Side-chain substitutions in a minibinder against an HNH endonuclease

Target, an HNH endonuclease or one domain of it: MAQRKGGFDWIRSNYGVPAKRGMRVIFDGRPGRIVSVDGQYLMLHLDGDPWDWRTRVHPTWRMEYLP

Starting binder, 94 residues: MSLKERLVKKAEEIDELVKKGASLEEIKKAKEEFEEVVRQVDKEDPPLAAIEYEYVMKQIMKRMIEKAGISPEAKEIVERKIERLRSLIKELLQ

In silico complex, binder last:
Amino acid sequence: MAQRKGGFDWIRSNYGVPAKRGMRVIFDGRPGRIVSVDGQYLMLHLDGDPWDWRTRVHPTWRMEYLP
Amino acid sequence: MSLKERLVKKAEEIDELVKKGASLEEIKKAKEEFEEVVRQVDKEDPPLAAIEYEYVMKQIMKRMIEKAGISPEAKEIVERKIERLRSLIKELLQ
Repeated sequence: MAQRKGGFDWIRSNYGVPAKRGMRVIFDGRPGRIVSVDGQYLMLHLDGDPWDWRTRVHPTWRMEYLP
Repeated sequence: MSLKERLVKKAEEIDELVKKGASLEEIKKAKEEFEEVVRQVDKEDPPLAAIEYEYVMKQIMKRMIEKAGISPEAKEIVERKIERLRSLIKELLQ
């Protein structure tokens, strides 16, 4: 689905999180990186996942954003 | 039936199709119906919508890996993901 408000800018302003493409994160204790936005969700690639697997997560639920 | 109950029910229908070895076309059709419910739940309970969606996607991925007969490592990884996602759904439904 096309993003209504520009993707990462909207995610940051709407949820108050520092999300950006390529950023290292921990989701539910699993390290990974942010690949893209899908509406109100982030698409992650979690470390150790094969190929180009993506995991769809809510930016404010069980997410840690790493400096 | 509440939206959350509809979401869980649609996810269970796909789980059953995967378990019985249904064709990928049957699973695709059920996935389209499930996605319609996900879009509605997105408005009320986004974490639940996200995790049920991932659960269904990983069930379908497991079916595809099994059908192709490739990469036992990928199968083990997706099975562990399914197990964790099931646990997270249980928490989110409390």

The site spans strands and loops of the target. It offers the aromatic side chains of Phe27, Tyr41, Trp51, Trp53, His58 and Trp61, among charged residues such as Asp28, Arg30, Asp49, Arg56 and Arg62. The binder meets it mainly with helices 3 and 4, plus Asp42 from helix 2. All structures and outcomes here are predictions, and real binding may differ.

The first candidate, Lys58→Tyr in helix 3, underperforms the starting design in silico by a wide margin. The binder's lysine donates a hydrogen bond to the backbone of target Arg54. The tyrosine variant has no reliable predicted pose, so the contacts cannot say whether the lost bond or the bulkier ring is responsible. The starting design stands.

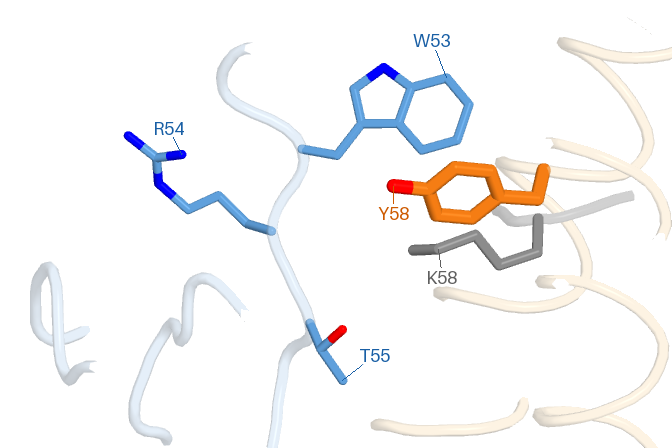
Lys58→Tyr near target Trp53, Arg54 and Thr55, with the old side chain gray, the new one orange and target residues blue. The close-ups each come from a single predicted structure, whose polar contacts are dashed; a bond that most other predictions lack is treated as absent in the text.

Ala74→His, in helix 4, outperforms the starting design and becomes the best design so far. The alanine lies against target Trp51 and Trp53, whereas the histidine meets Pro50 and Trp53. Binder Ser71 leaves target Trp51, and binder Ile77 leaves Pro50. A ring can cover more of this loop than a methyl group, which may outweigh those losses.

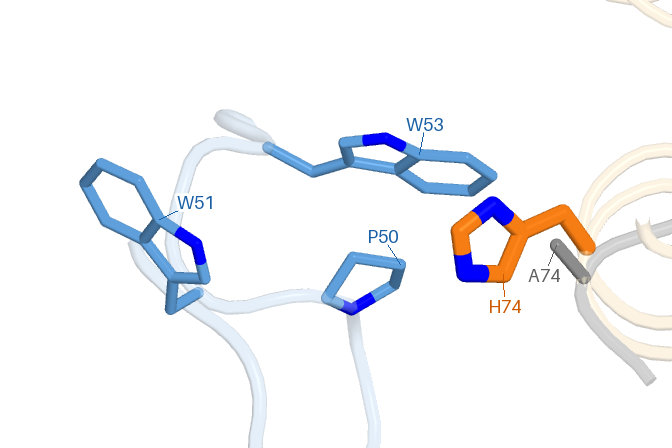
Ala74→His beside target Pro50, Trp51 and Trp53.

With Tyr53→Asp in helix 3, the candidate underperforms the best design so far and is dropped. The binder's tyrosine rests against target Arg56. Aspartate forms a salt bridge with that arginine instead, while binder Glu54 stops packing against it. An exposed charge pair competes with water, and it apparently does not make up for a broad ring lying along the arginine.

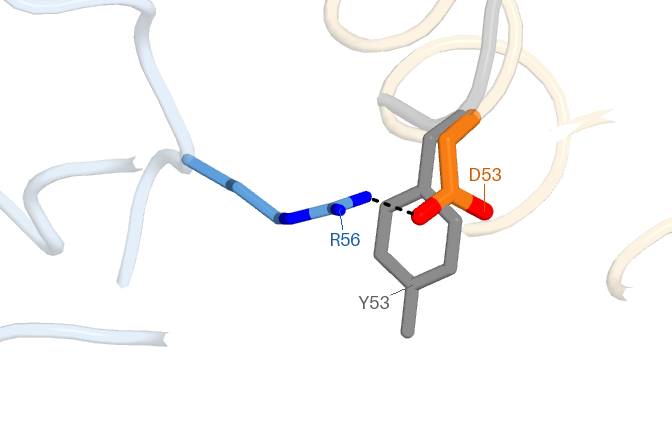
Tyr53→Asp beside target Arg56.

The next candidate combines Pro47→Ile in helix 3 with Leu85→Phe in helix 4. It outperforms the best design so far, and both substitutions are carried forward. Binder Pro47 touches only target Trp61, while the isoleucine reaches His58 as well. Binder Leu85 has no lasting contact, and the phenylalanine just grazes target Phe27 and Thr55. Better nonpolar coverage is a plausible reason, though the gain cannot be assigned to either substitution alone.

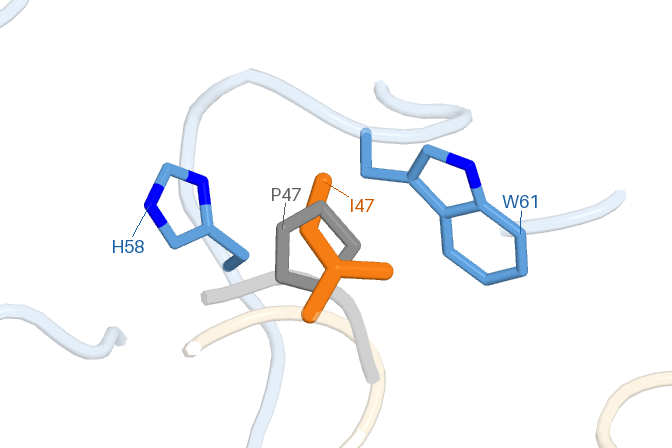
Pro47→Ile beside target His58 and Trp61.

Met61→Tyr, in helix 3, performs about level with the best design so far and is not kept. Both side chains lie against target Trp53, and in the variant binder Lys58 also meets that tryptophan. The flexible methionine seems to serve this surface as well as an aromatic ring does.

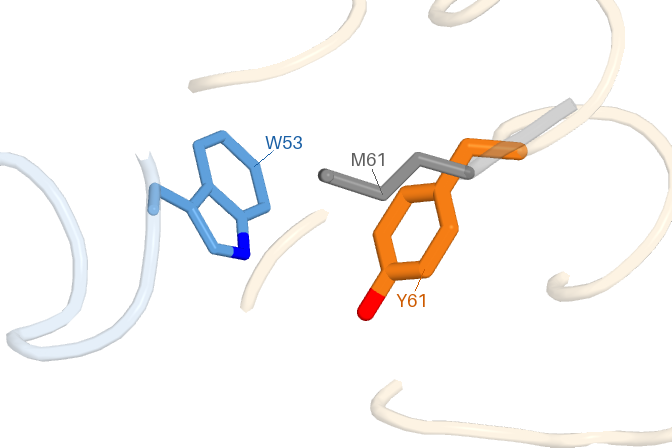
Met61→Tyr beside target Trp53.

Asp42→Phe, Tyr53→Gln and Glu91→Gln together underperform severely, and none is retained. In the best design so far, binder Asp42 hydrogen-bonds to target Tyr41 and makes a backbone hydrogen bond with Gln40. Binder Tyr53 covers target Arg56, and binder Glu91 pairs with target Arg62. The candidate alters all three sites and yields no dependable pose, so the damage cannot be traced to any one of them.

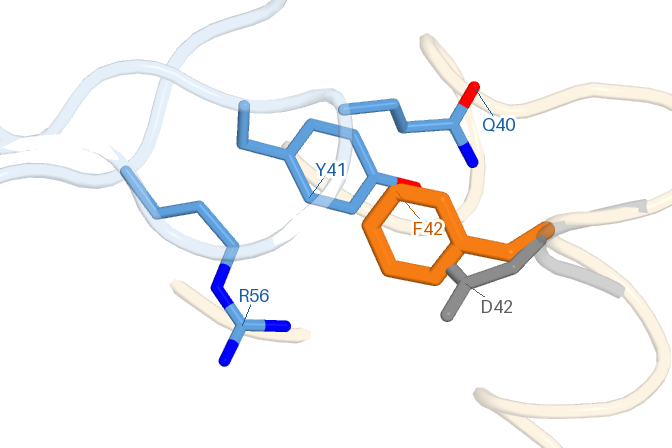
Asp42→Phe, laid onto the earlier design's pose, near target Gln40, Tyr41 and Arg56.

Pairing Met61→Trp with Leu88→Asp gives a candidate that heavily underperforms and is set aside. Binder Met61 packs against target Trp53, and binder Leu88, in helix 4, against target Asp28 and Trp61. The variant cannot be placed with confidence. Putting a carboxylate beside an aspartate and a tryptophan ring is chemically unpromising, but the bulky new side chain at binder position 61 could also be at fault.

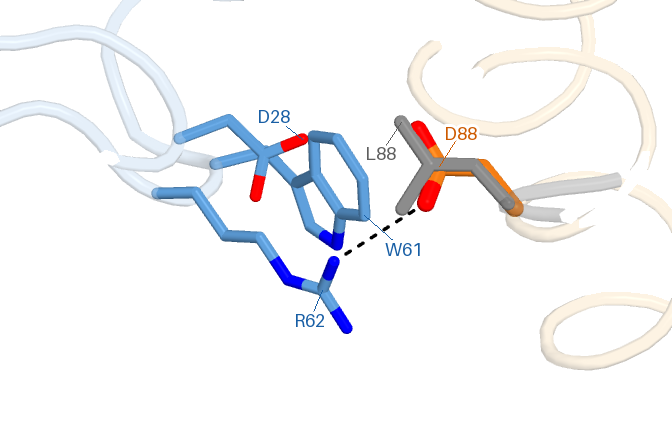
Leu88→Asp near target Asp28, Trp61 and Arg62.

A large shortfall in silico follows Tyr53→Met with Leu88→Val, and neither is adopted. The methionine makes no stable contact where the binder's tyrosine covers target Arg56. The valine still touches target Trp61 but no longer reaches Asp28, and binder Leu92 loses its hold on Trp61. Both side chains remain hydrophobic, which suggests that shape and reach matter at one or both positions.

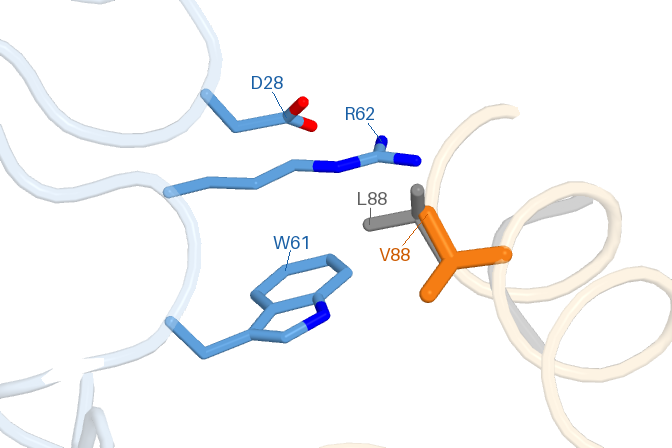
Leu88→Val near target Asp28, Trp61 and Arg62.

Lys19→Glu, in helix 1, leaves performance essentially unchanged and is not carried forward. Neither side chain makes steady contact with the target, which probably explains why even a charge reversal has so little effect.

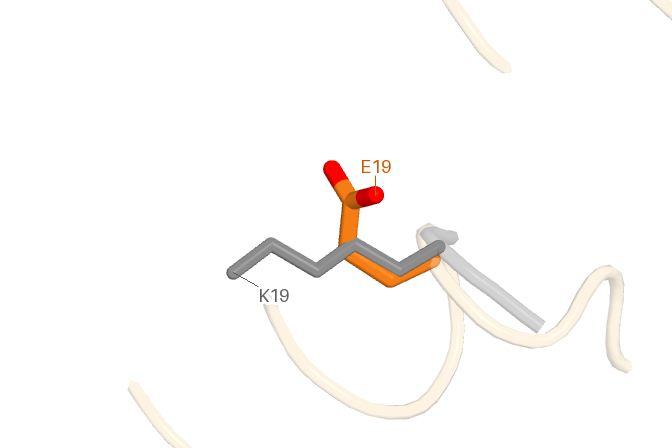
Lys19→Glu, with no target residue close enough to be drawn.

The candidate carrying Glu54→Asp, Arg84→Glu and Glu91→Lys underperforms by a long way and is discarded. Binder Glu54, in helix 3, packs against target Thr55 and Arg56 and hydrogen-bonds to the Arg56 backbone. In helix 4, binder Arg84 and Glu91 form salt bridges with target Asp28 and Arg62, respectively, although Arg84 also sits close to Arg62. No trustworthy pose emerges. The two reversals would turn both bridges into like-charge pairs, a likely cost that cannot be separated from the shortening at position 54.

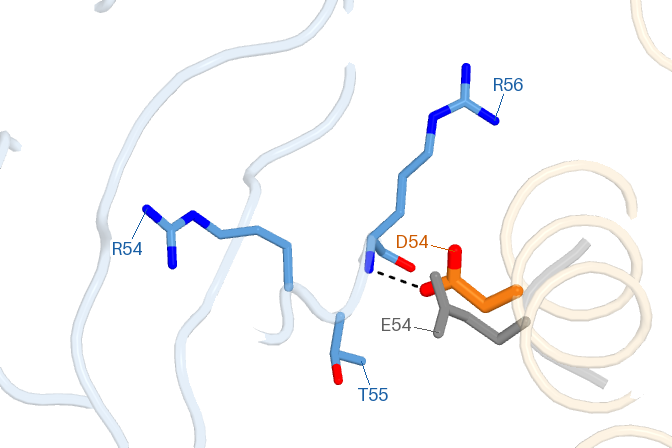
Glu54→Asp near target Arg54, Thr55 and Arg56.

Glu54→Asn outperforms the best design so far and takes its place. The asparagine keeps the hydrogen bond to the backbone of target Arg56 and the packing on that residue, but gives up Thr55. Binder Ala50 now meets target Arg56, and binder Lys58 meets target Trp53, which binder His74 leaves. A shorter, neutral amide may let helix 3 settle closer while still bonding to the strand, at a lower cost for shedding water than a carboxylate pays.

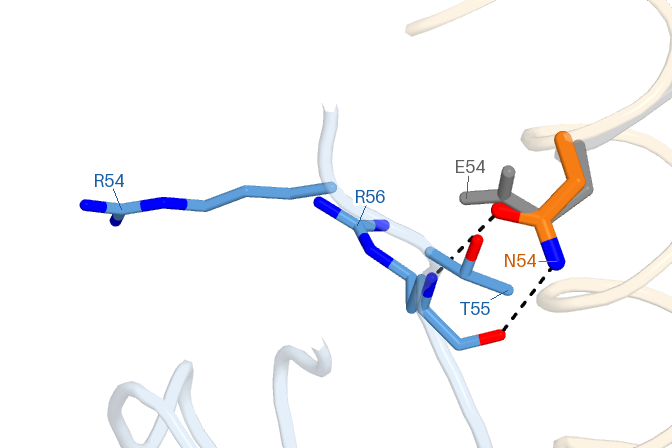
Glu54→Asn near target Arg54, Thr55 and Arg56.

With Phe85→Lys, the candidate underperforms sharply, so the phenylalanine stays. The binder's ring only brushes target Thr55, but the lysine brings a positive charge near target Arg30. Binder Arg84 also shifts from the vicinity of target Arg62 to Arg30, and binder Ile77 and Lys81 lose target Trp53, although binder Ile65 gains Trp51. Repulsion probably unsettles helix 4, showing how a position with little contact can still be sensitive to charge.

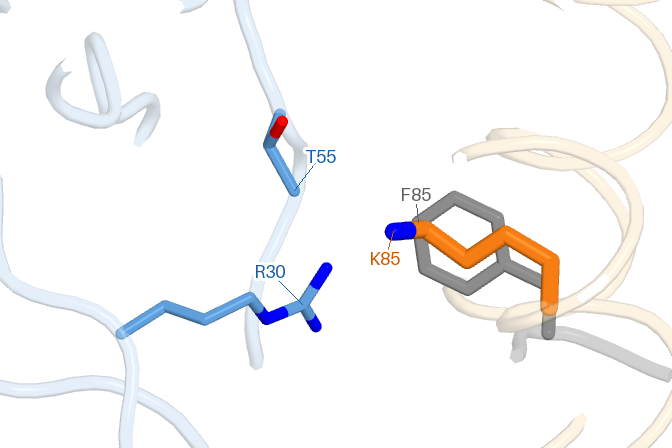
Phe85→Lys near target Arg30 and Thr55.

Pro46→Val, at the start of helix 3, greatly underperforms the best design so far and is not kept. The binder's proline lies against target Tyr41 and His58 and makes a backbone hydrogen bond with Tyr41. The valine variant has no credible pose to inspect. Proline restricts the backbone and suits the first turn of a helix, so it may hold this segment in the shape those contacts require.

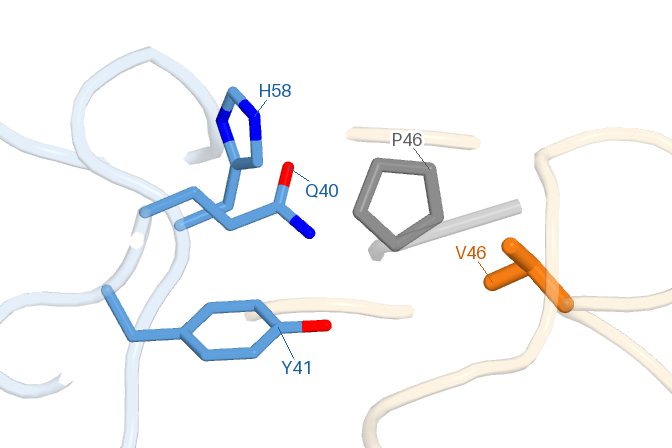
Pro46→Val, laid onto the earlier design's pose, near target Gln40, Tyr41 and His58.

Ile51→Met, in helix 3, neither outperforms nor underperforms to any clear degree, and isoleucine is retained. The longer methionine keeps target Trp61 and adds Phe27. Binder Ile65, Ile70 and Val78 gain contact with target Trp51, while binder His74 loses target Pro50 and binder Ile77 loses target Trp53. The packing appears to be redistributed with no net benefit.

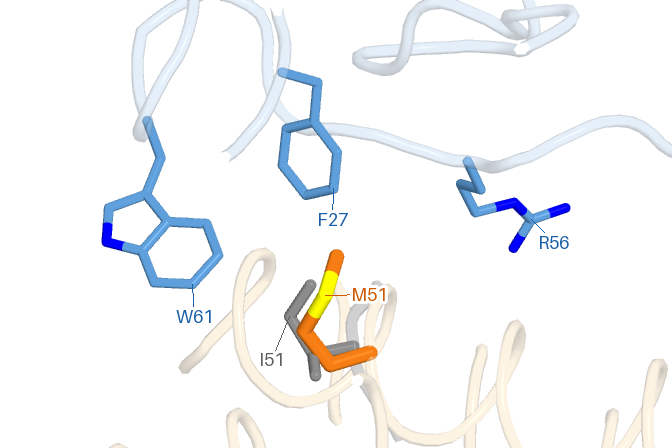
Ile51→Met near target Phe27, Arg56 and Trp61.

Lys58→Tyr, Val78→Ala and Lys81→Ser together outperform the best design so far, and all three are carried forward. Binder Lys58 packs on target Trp53 alone, whereas the tyrosine lies against both Trp53 and Asp49 and hydrogen-bonds to Asp49 and Thr55. In helix 4, the alanine gives up the valine's contact with target Trp53. The serine trades the lysine's packing on target Trp53 and Asp49, and its salt bridge with Asp49, for a hydrogen bond to target Arg30. Binder Met57 gains target Trp53 and binder Met61 gains Asp49 and Pro50, while binder Ile77 leaves Trp53.

The same tyrosine does badly on its own in the starting design. Smaller side chains at binder positions 78 and 81 may make room for it, but the substitutions adopted in between could also matter, and no single change can take the credit.

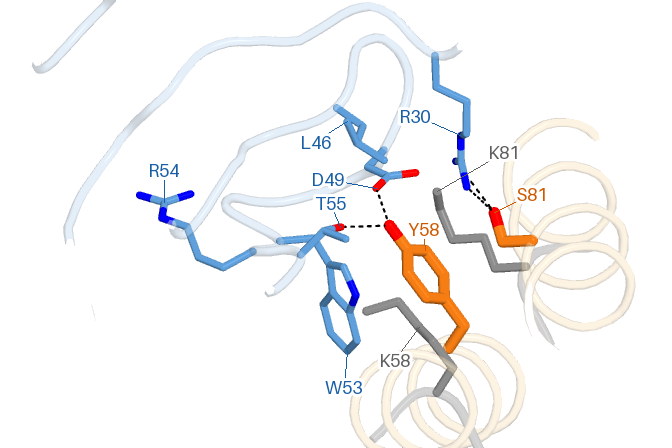
Lys58→Tyr and Lys81→Ser near target Arg30, Asp49, Trp53 and Thr55.

For Asp42→Glu, in helix 2, the result is a near tie with the best design so far, which stays in place. The binder's aspartate here packs against target Tyr41 and makes a backbone hydrogen bond with Gln40. Glutamate keeps the packing and exchanges that bond for one to Tyr41, apparently an even trade.

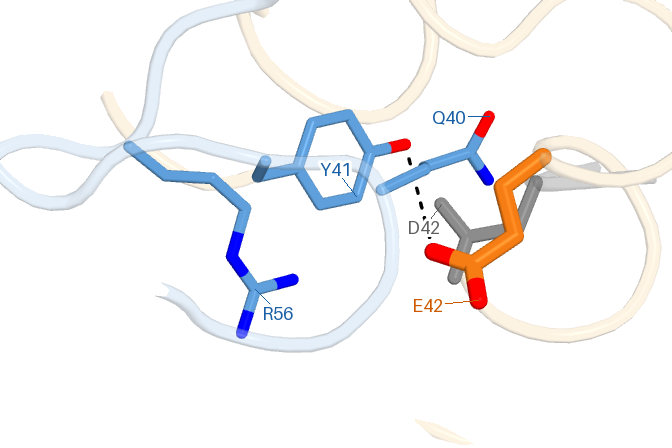
Asp42→Glu near target Gln40, Tyr41 and Arg56.

Asp42→Asn with Ile65→Met performs much like the best design so far, and neither is taken up. The asparagine preserves the aspartate's contacts and adds a hydrogen bond to target Tyr41. The methionine, in helix 3, keeps the isoleucine's contact with target Trp51 and adds Pro50. These gains may be offset as binder Met61 leaves target Asp49 and binder Ile77 leaves target Gly48.

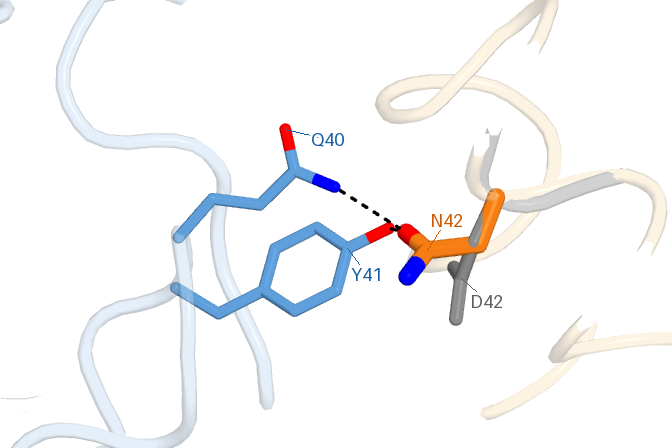
Asp42→Asn near target Gln40 and Tyr41.

The best design overall carries Pro47→Ile, Glu54→Asn, Lys58→Tyr, Ala74→His, Val78→Ala, Lys81→Ser and Leu85→Phe. It far outperforms the starting design in silico, and its interface is predicted with confidence.

Final binder: MSLKERLVKKAEEIDELVKKGASLEEIKKAKEEFEEVVRQVDKEDPILAAIEYNYVMYQIMKRMIEKAGISPEHKEIAERSIERFRSLIKELLQ

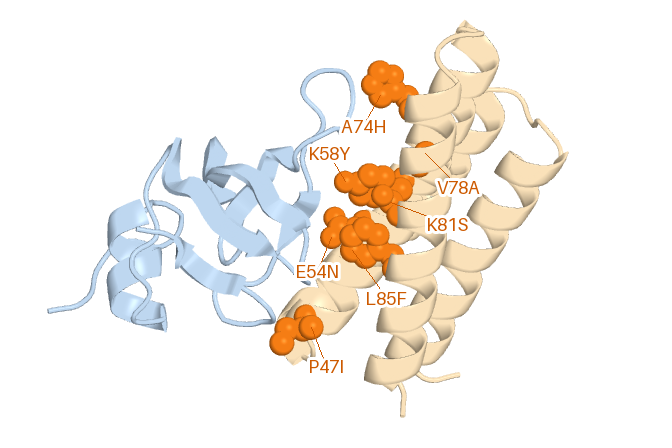
The whole final complex, with the target pale blue, the binder pale orange and side chains that differ from the start shown as orange spheres.

The predictions favor a binder that covers the target's aromatic residues with well-fitted nonpolar side chains. Binder Ile47, Ile51, Leu88 and Leu92 surround target Trp61, while binder Met57, Met61, Met64 and Ile65 cover the loop bearing Trp51 and Trp53, with binder His74 on its Pro50. Beside target Tyr41, the preference is for proline at binder position 46, with acid or amide side chains tolerated at 42. Target Arg56 is best served by a tyrosine ring at binder position 53 and a short neutral amide at 54. Tyrosine at binder position 58 links target Asp49, Trp53 and Thr55, but is favored only in a design that also has small residues at 78 and 81.

The predictions also favor keeping binder Arg84 and Glu91 opposite target Asp28 and Arg62, and leucine at 88, although these positions are altered only in combinations. The clearest things to avoid are a positive charge at binder position 85 near target Arg30, replacing binder Pro46 with valine, and trading the ring of binder Tyr53 for a salt bridge.